# Designing a minibinder for an LprI domain protein

The target is the lysozyme inhibitor LprI N-terminal domain-containing protein from Hypericibacter terrae.

Target sequence: MLVAGLVGGMAAGARAGSSEHDQQYAAWRETYYGANVIEYCGFITDEVKDGFRRKVQFLRAWSGMPAAIEWRIRVWAAVRADYQYLDHSLGGHRTWCQTDGLSAVRSFLAFRQRDMAREAGATE

Starting binder sequence: DEERSEFLASFSDEELEYIKELLRTGDPNDPYVRMATAFIFRHPSLKRRLRESSSDPVVQRILRA

Predicted structure:
Amino acid sequence: MLVAGLVGGMAAGARAGSSEHDQQYAAWRETYYGANVIEYCGFITDEVKDGFRRKVQFLRAWSGMPAAIEWRIRVWAAVRADYQYLDHSLGGHRTWCQTDGLSAVRSFLAFRQRDMAREAGATE
Amino acid sequence: DEERSEFLASFSDEELEYIKELLRTGDPNDPYVRMATAFIFRHPSLKRRLRESSSDPVVQRILRA
Repeated sequence: MLVAGLVGGMAAGARAGSSEHDQQYAAWRETYYGANVIEYCGFITDEVKDGFRRKVQFLRAWSGMPAAIEWRIRVWAAVRADYQYLDHSLGGHRTWCQTDGLSAVRSFLAFRQRDMAREAGATE
Repeated sequence: DEERSEFLASFSDEELEYIKELLRTGDPNDPYVRMATAFIFRHPSLKRRLRESSSDPVVQRILRA
């Protein structure tokens, strides 16, 4: 209830009054969290890695975030993934991988496809 | 796990300087400094690069083990 403002789906079309800076932070956190989950779950393929690298490159260009801030987010995302892994009961790791892990895989692959399409259009 | 080390721990020289400064000046009782140290120890290639690129005795002592 007190976190109802963090449920982005409640603000249709206006992500709960988020600034572009808040959106950039959220995108960075999700990207590194997803990468850590994928590593725990063993979902690493060349295509997923490529999508991740493309996403990081995009975020660096879009946000201009200082390296020190990006580093803090990378550390926090790794710790978050560790806590999620440790917090799940017997069998819960499989469910976590099939939800957060596969969601991250789909996100990186979708980003890769969009970025490849952008590249192809740019070389016209 | 070598792929894990390279996938998540690939850092530029500029990023390494920020990490070394955090270790040099950070409060060892600060939870963030402790978590950052644990992250570095999870990634041996990062730990080695930091150790090899610093002559600071504080950084060296933190990375000993």

All structures and effects on binding here are a prediction model's presumably reasonable guesses, not measurements.

Step 1. The substitution L8R, in the binder's first helix, is predicted to weaken binding. The model cannot place the binder reliably with either leucine or arginine here, so there are no contacts to explain the drop. The starting design remains the reference, the best design so far and the base for the next step.

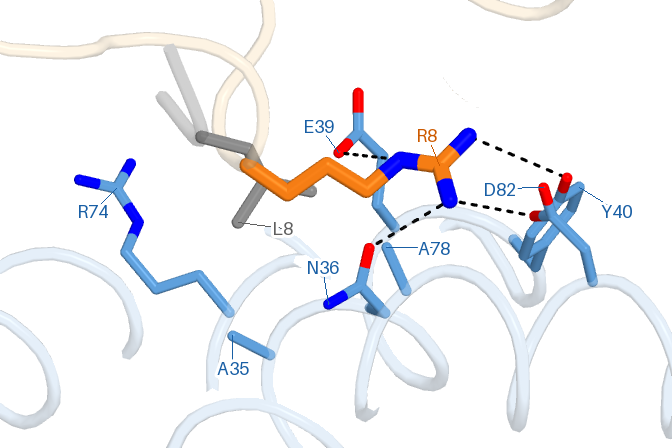
L8R near target A35, N36, E39 and R74, with the old side chain in gray, the new one in orange and target residues in blue. Only one of the repeated predictions is pictured each time, with dashes for its possible hydrogen bonds; the text counts only contacts that most of the models share.

Step 2. With F11V, in the loop after the first helix, predicted binding is greatly improved. The binder now settles into a definite position, with V11 against target W71 and the side of R74. A compact hydrophobic residue may fit beside these two large side chains where a phenyl ring does not. This variant becomes the reference.

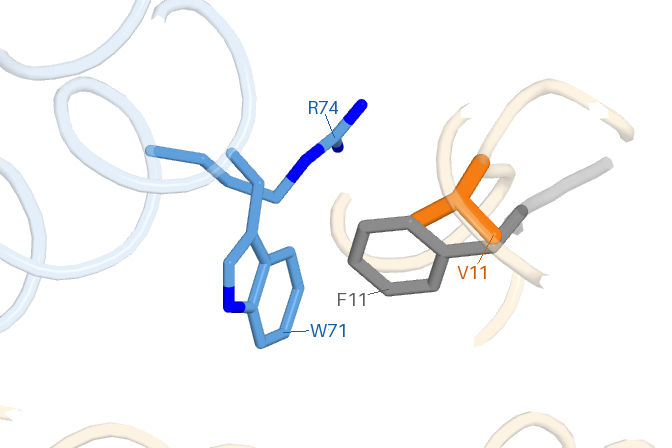
F11V with target W71 and R74.

Step 3. R4D, L8R, E14F and F39Q together rank far lower, and the binder no longer docks convincingly. In the reference, binder R4 touches target E39 and I44, L8 lies against target A35, N36 and E39, and E14 only grazes the target. Binder F39, in the third helix, covers target W71, R74 and A78. Putting a negative charge near target E39 and making hydrophobic contacts polar could both hurt, but the effects cannot be separated.

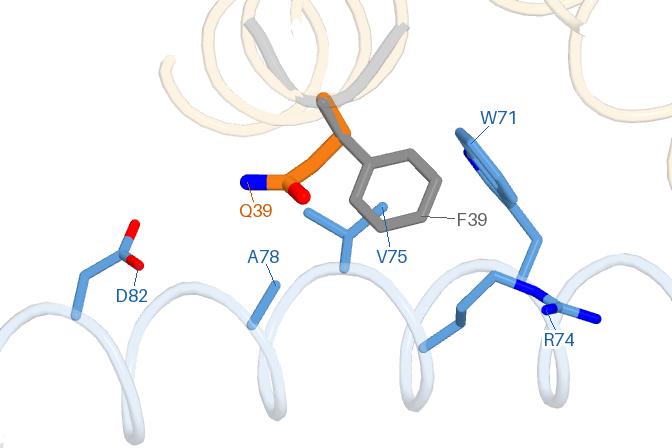
F39Q, with the variant laid onto the reference pose, near target W71, R74, V75 and A78.

Step 4. Predicted binding is reduced by R42S, in the third helix. The arginine forms a salt bridge with target D82, while the short, neutral serine makes no lasting contact. Binder V11 also loses touch with target R74. The charge pair appears to be worth having, and R42 stays.

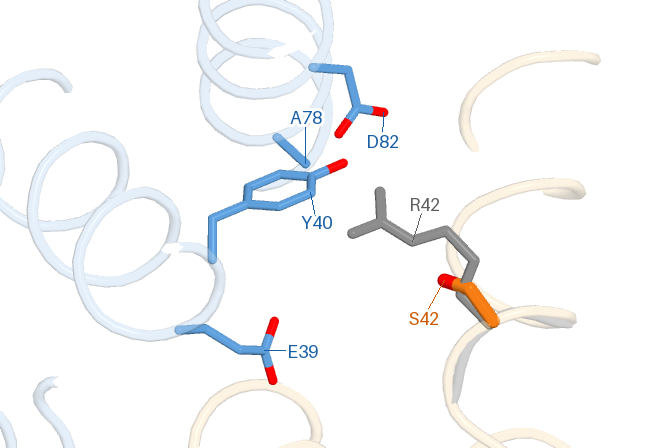
R42S near target E39, Y40, A78 and D82.

Step 5. Combining A9R, E15D, Y32L and A36I is predicted to weaken binding sharply and leaves the binder's placement uncertain. In the reference, binder E15, in the second helix, forms salt bridges with target R60 and R74, which a shorter aspartate may struggle to reach. In the third helix, Y32 rests on target R72 and V75, and A36 on target W71, where isoleucine could be too bulky. Binder A9 hardly meets the target. No single substitution can be blamed.

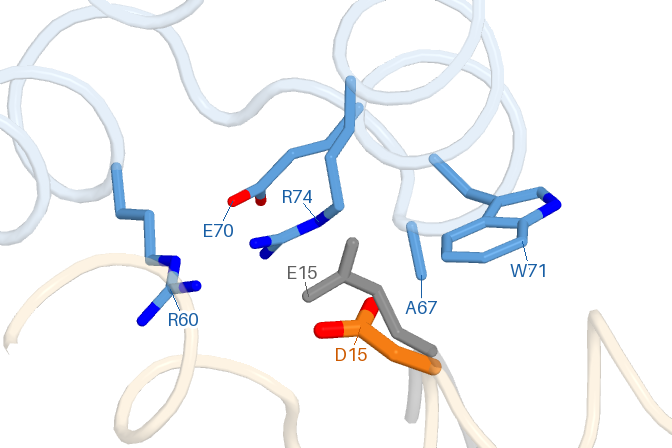
E15D, with the variant laid onto the reference pose, near target R60, E70 and R74.

Step 6. The set F7H, L8F, E15A and F39V ranks much lower, with no dependable binding mode. Binder F7, in the first helix, normally sits against target A35, K49 and F52, a site that may not suit the more polar histidine. Alanine cannot make the salt bridges of E15, and the hydrophobic contacts at binder positions 8 and 39 change shape as well. Their separate costs are unknown.

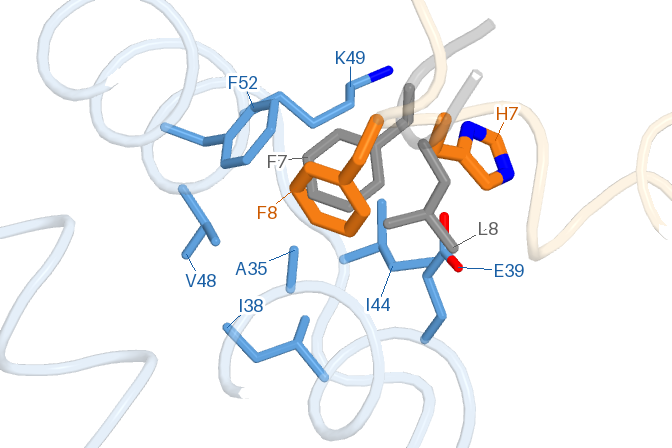
L8F and F7H near target A35, E39, K49 and F52.

Step 7. With L8E, L22M, M35L and I40V, predicted binding is reduced. Binder E8 still touches target A35 and N36 and keeps its backbone hydrogen bond to R74, but loses contact with target E39, perhaps through charge repulsion. In the third helix, L35 keeps methionine's contact with target V79 but misses W76, and V40 still meets target W71. M22, like leucine before it, only brushes that tryptophan.

Elsewhere, binder S10 gains a backbone hydrogen bond to target R74, while V11 leaves target W71 and F39 leaves target R74. The thinner packing may explain the result, and the reference stands.

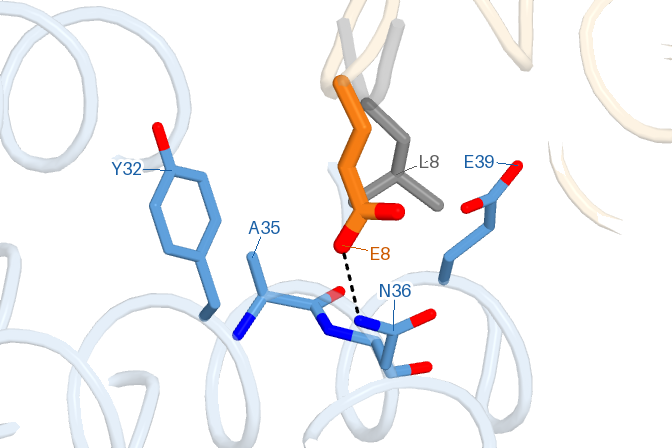
L8E near target Y32, A35, N36 and E39.

Step 8. L8A, Y18L, Y32W and F39W are predicted to weaken binding greatly, and the model loses track of where the binder sits. Alanine removes most of the side chain that meets target A35, N36 and E39. Leucine replaces binder Y18, a second-helix ring lying on target A68 and W71. The new tryptophans add bulk near target W71, R72 and V75. Gaps, crowding or both could be responsible.

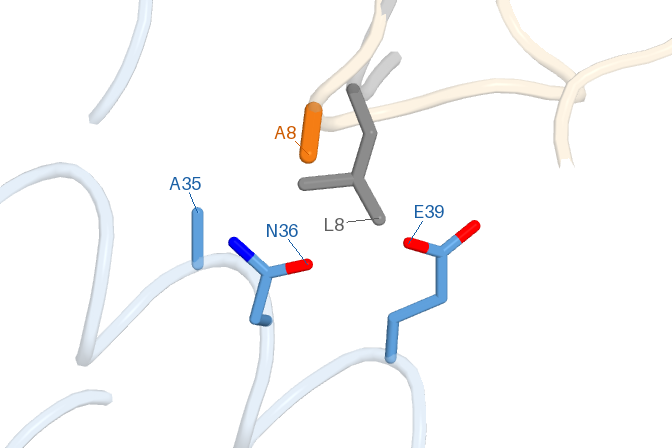
L8A with target A35, N36 and E39.

Step 9. E15Y alone ranks far lower and yields no trustworthy complex. Besides pairing with target R60 and R74, the glutamate lies against target A67 and E70. Tyrosine would remove the repulsion from E70, but it also gives up the salt bridges and adds a bulky ring. With the arginines so close, a negative charge seems well suited here despite the acidic neighbor.

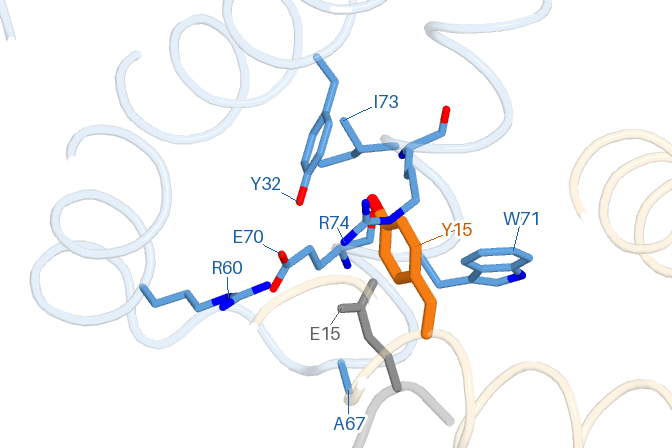
E15Y, with the variant laid onto the reference pose, near target R60, A67, E70 and R74.

Step 10. Predicted binding is strongly reduced by L46V, in the fourth helix. The leucine touches target W71, whereas the valine variant finds no stable placement. Valine is just as nonpolar in character but shorter and branched close to the backbone, so it may fit poorly against the tryptophan or disturb the binder's own helix.

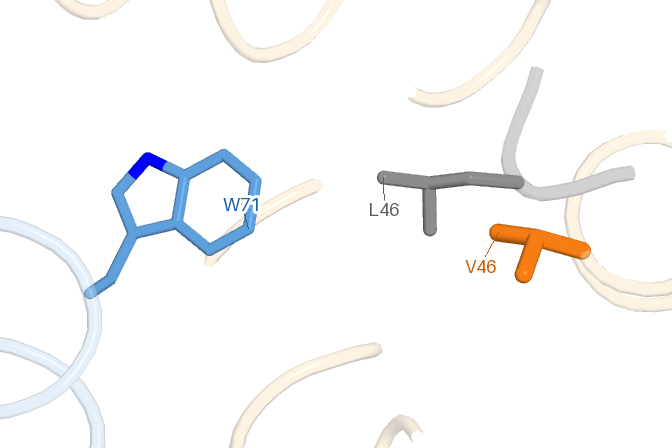
L46V with target W71.

Step 11. Y18R is predicted to weaken binding by a wide margin, and the docking becomes unreliable. Tyrosine offers a broad, flat face to target A68 and W71. A flexible, charged arginine is probably a poor substitute on this nonpolar surface, particularly on a target helix that already carries R72 and R74.

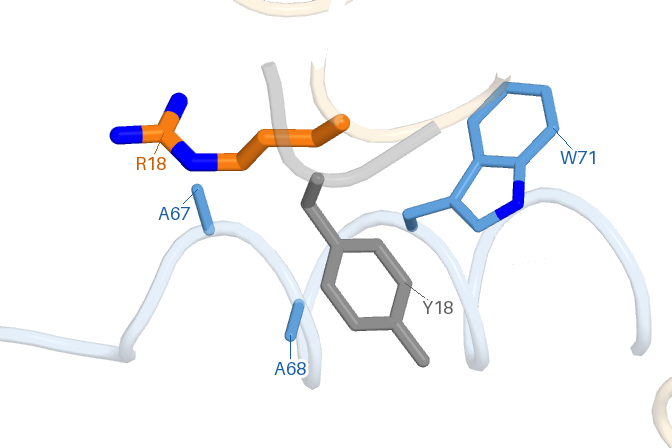
Y18R near target A67, A68 and W71.

Step 12. L46W ranks far below the reference. The leucine's contact with target W71 again gives way to an ill-defined complex. Since both a smaller and a larger hydrophobic residue fare badly, this position seems to depend on leucine's particular size and shape.

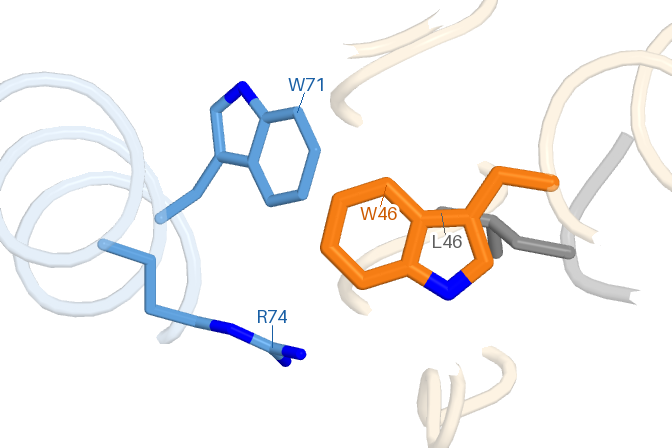
L46W near target W71 and R74.

Step 13. With F7M, Y18F, I19F and R42Q, predicted binding is greatly reduced and no clear pose emerges. Binder Y18 and I19 both meet target W71 from the second helix, so a new ring at position 19 could crowd it. Glutamine gives up the salt bridge to target D82, and methionine reshapes the contact with target A35, K49 and F52. Modest as several of these changes look, their individual effects are unresolved.

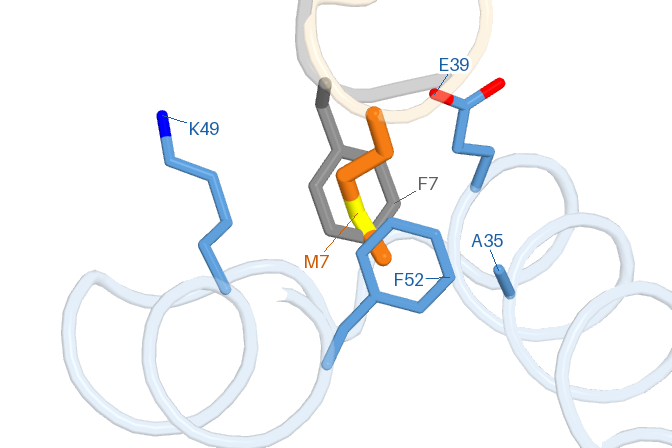
F7M near target A35, E39, K49 and F52.

Step 14. A36S is predicted to strengthen binding greatly. Serine keeps alanine's close contact with target W71 and adds a hydrogen bond to it, plausibly through the indole NH. Binder Y32 now touches target W71 too. A small hydroxyl may satisfy the ring's polar group without displacing the hydrophobic residues around it. This variant, carrying F11V and A36S, is the new reference.

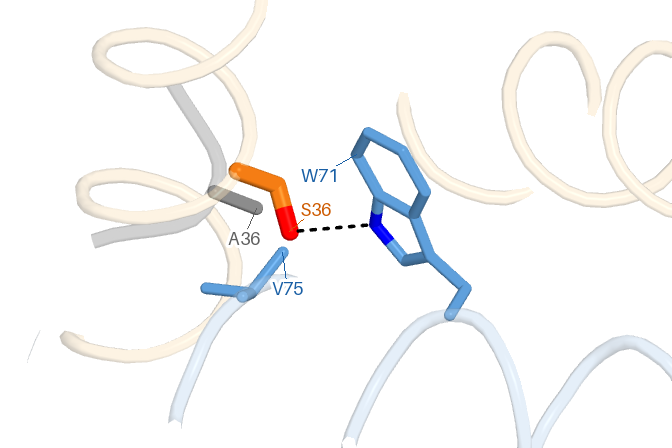
A36S with target W71 and V75.

Step 15. Binder Y32F leaves predicted binding essentially unchanged. Both rings lie against target W71 and R72. Phenylalanine loses tyrosine's hydrogen bond to the backbone of target R72 but gains contact with target V75, which may be an even trade. The hydroxyl appears dispensable, though the reference keeps tyrosine.

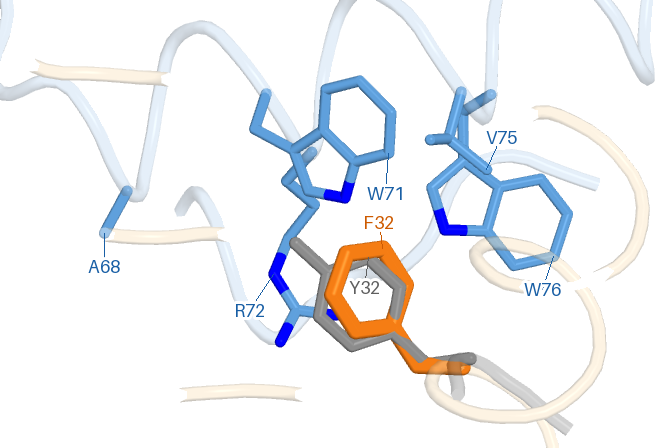
Binder Y32F near target W71, R72, V75 and W76.

Step 16. I40V ranks about level with the reference and is not adopted. Both residues touch target W71, so isoleucine's extra carbon seems to add little. This hints that the drop in step 7 came from the other substitutions, although that variant lacked S36.

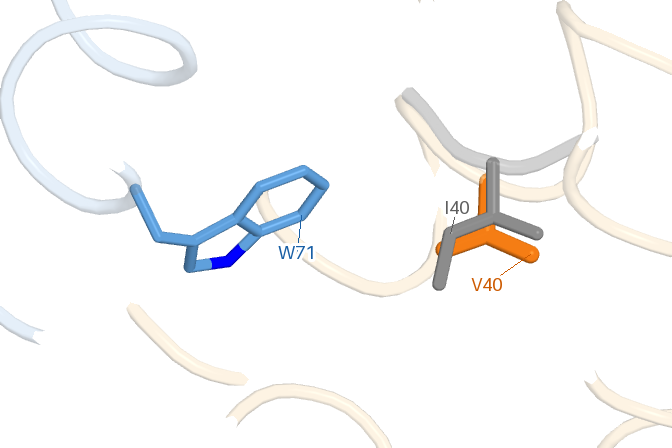
I40V with target W71.

Step 17. Predicted binding is about the same with F39V. Valine keeps the contact with target W71 and trades target R74 and A78 for V75. Binder S10 gains a backbone hydrogen bond to target R74 and binder Y32 reaches target V75, while V11 loses its contacts with target W71 and R74. These shifts may cancel out, and the reference is retained.

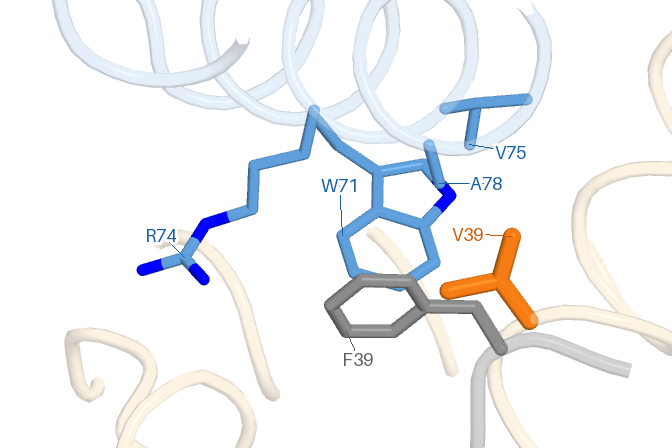
F39V near target W71, R74, V75 and A78.

Step 18. With F7I, S10N, Y32F and F39Y, predicted binding is improved. Binder I7 stays on target K49 and F52 but lets go of A35 and I44. N10, in the first loop, skims target R60 and R74 just as serine did. Binder F32 again swaps a hydrogen bond for contact with target V75, and Y39 adds that same valine to its contacts with target W71, R74 and A78.

Fuller coverage of target V75 may help, but Y32F was neutral alone and the other substitutions are not isolated, so the credit belongs to the set. All four enter the reference.

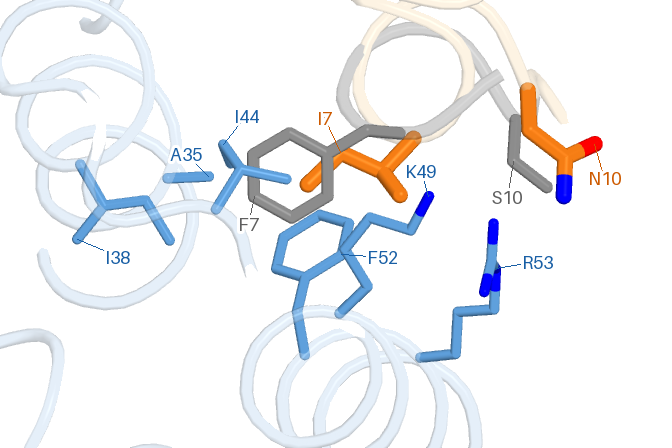
F7I and S10N near target A35, I44, K49, F52 and R53.

Step 19. L8W is predicted to weaken binding. Tryptophan keeps the contacts with target A35 and N36 and reaches target E39, forming a hydrogen bond with it. However, the backbone hydrogen bond to target R74 disappears, and binder V11 comes away from target W71 and R74. The large ring seems to gain locally at the expense of the neighboring loop's fit, so leucine stays.

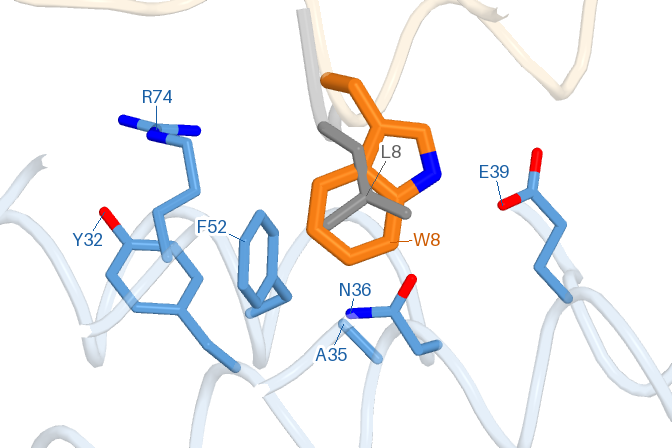
L8W near target A35, N36, E39 and R74.

The best design overall comes from step 18. It carries F7I, S10N, F11V, Y32F, A36S and F39Y, ranks far higher than the start, and has a confidently predicted interface.

Final binder sequence: DEERSEILANVSDEELEYIKELLRTGDPNDPFVRMSTAYIFRHPSLKRRLRESSSDPVVQRILRA

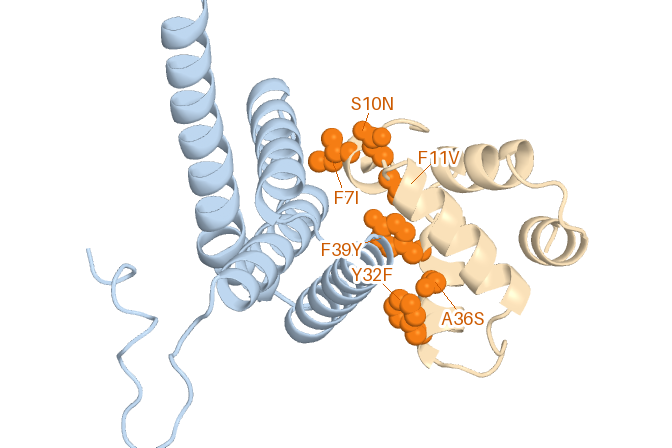
The final complex, with the target in pale blue, the binder in pale orange and side chains that differ from the start as orange spheres.

The predictions favor a binder that closely surrounds target W71. Binder V11, Y18, I19, F32, S36, Y39, I40 and L46 all touch it. The clearest gains come from small residues: valine at position 11 and a hydrogen-bonding serine at 36. Tyrosine at 18 and leucine at 46 are best kept. There is more latitude at 32, where either tyrosine or phenylalanine serves, and at 39 and 40, where valine is tolerated alongside S36. Binder F32, M35 and Y39 extend the hydrophobic contact across target V75, W76, A78 and V79.

Around this center, the predictions favor complementary charges: binder E15 against target R60 and R74, and binder R42 against target D82. Binder E6 also pairs with target R53, though no step tests it. The first helix supplies further hydrophobic contacts, with I7 on target K49 and F52, and L8 on target A35 and N36 while its backbone bonds to target R74.

The changes to avoid, according to the model, are removing the charges at binder positions 15 and 42, putting arginine at 18, resizing L46, and putting a charge or a very large ring at 8. For predicted binding to this target, a close fit around W71 appears to matter more than side-chain bulk.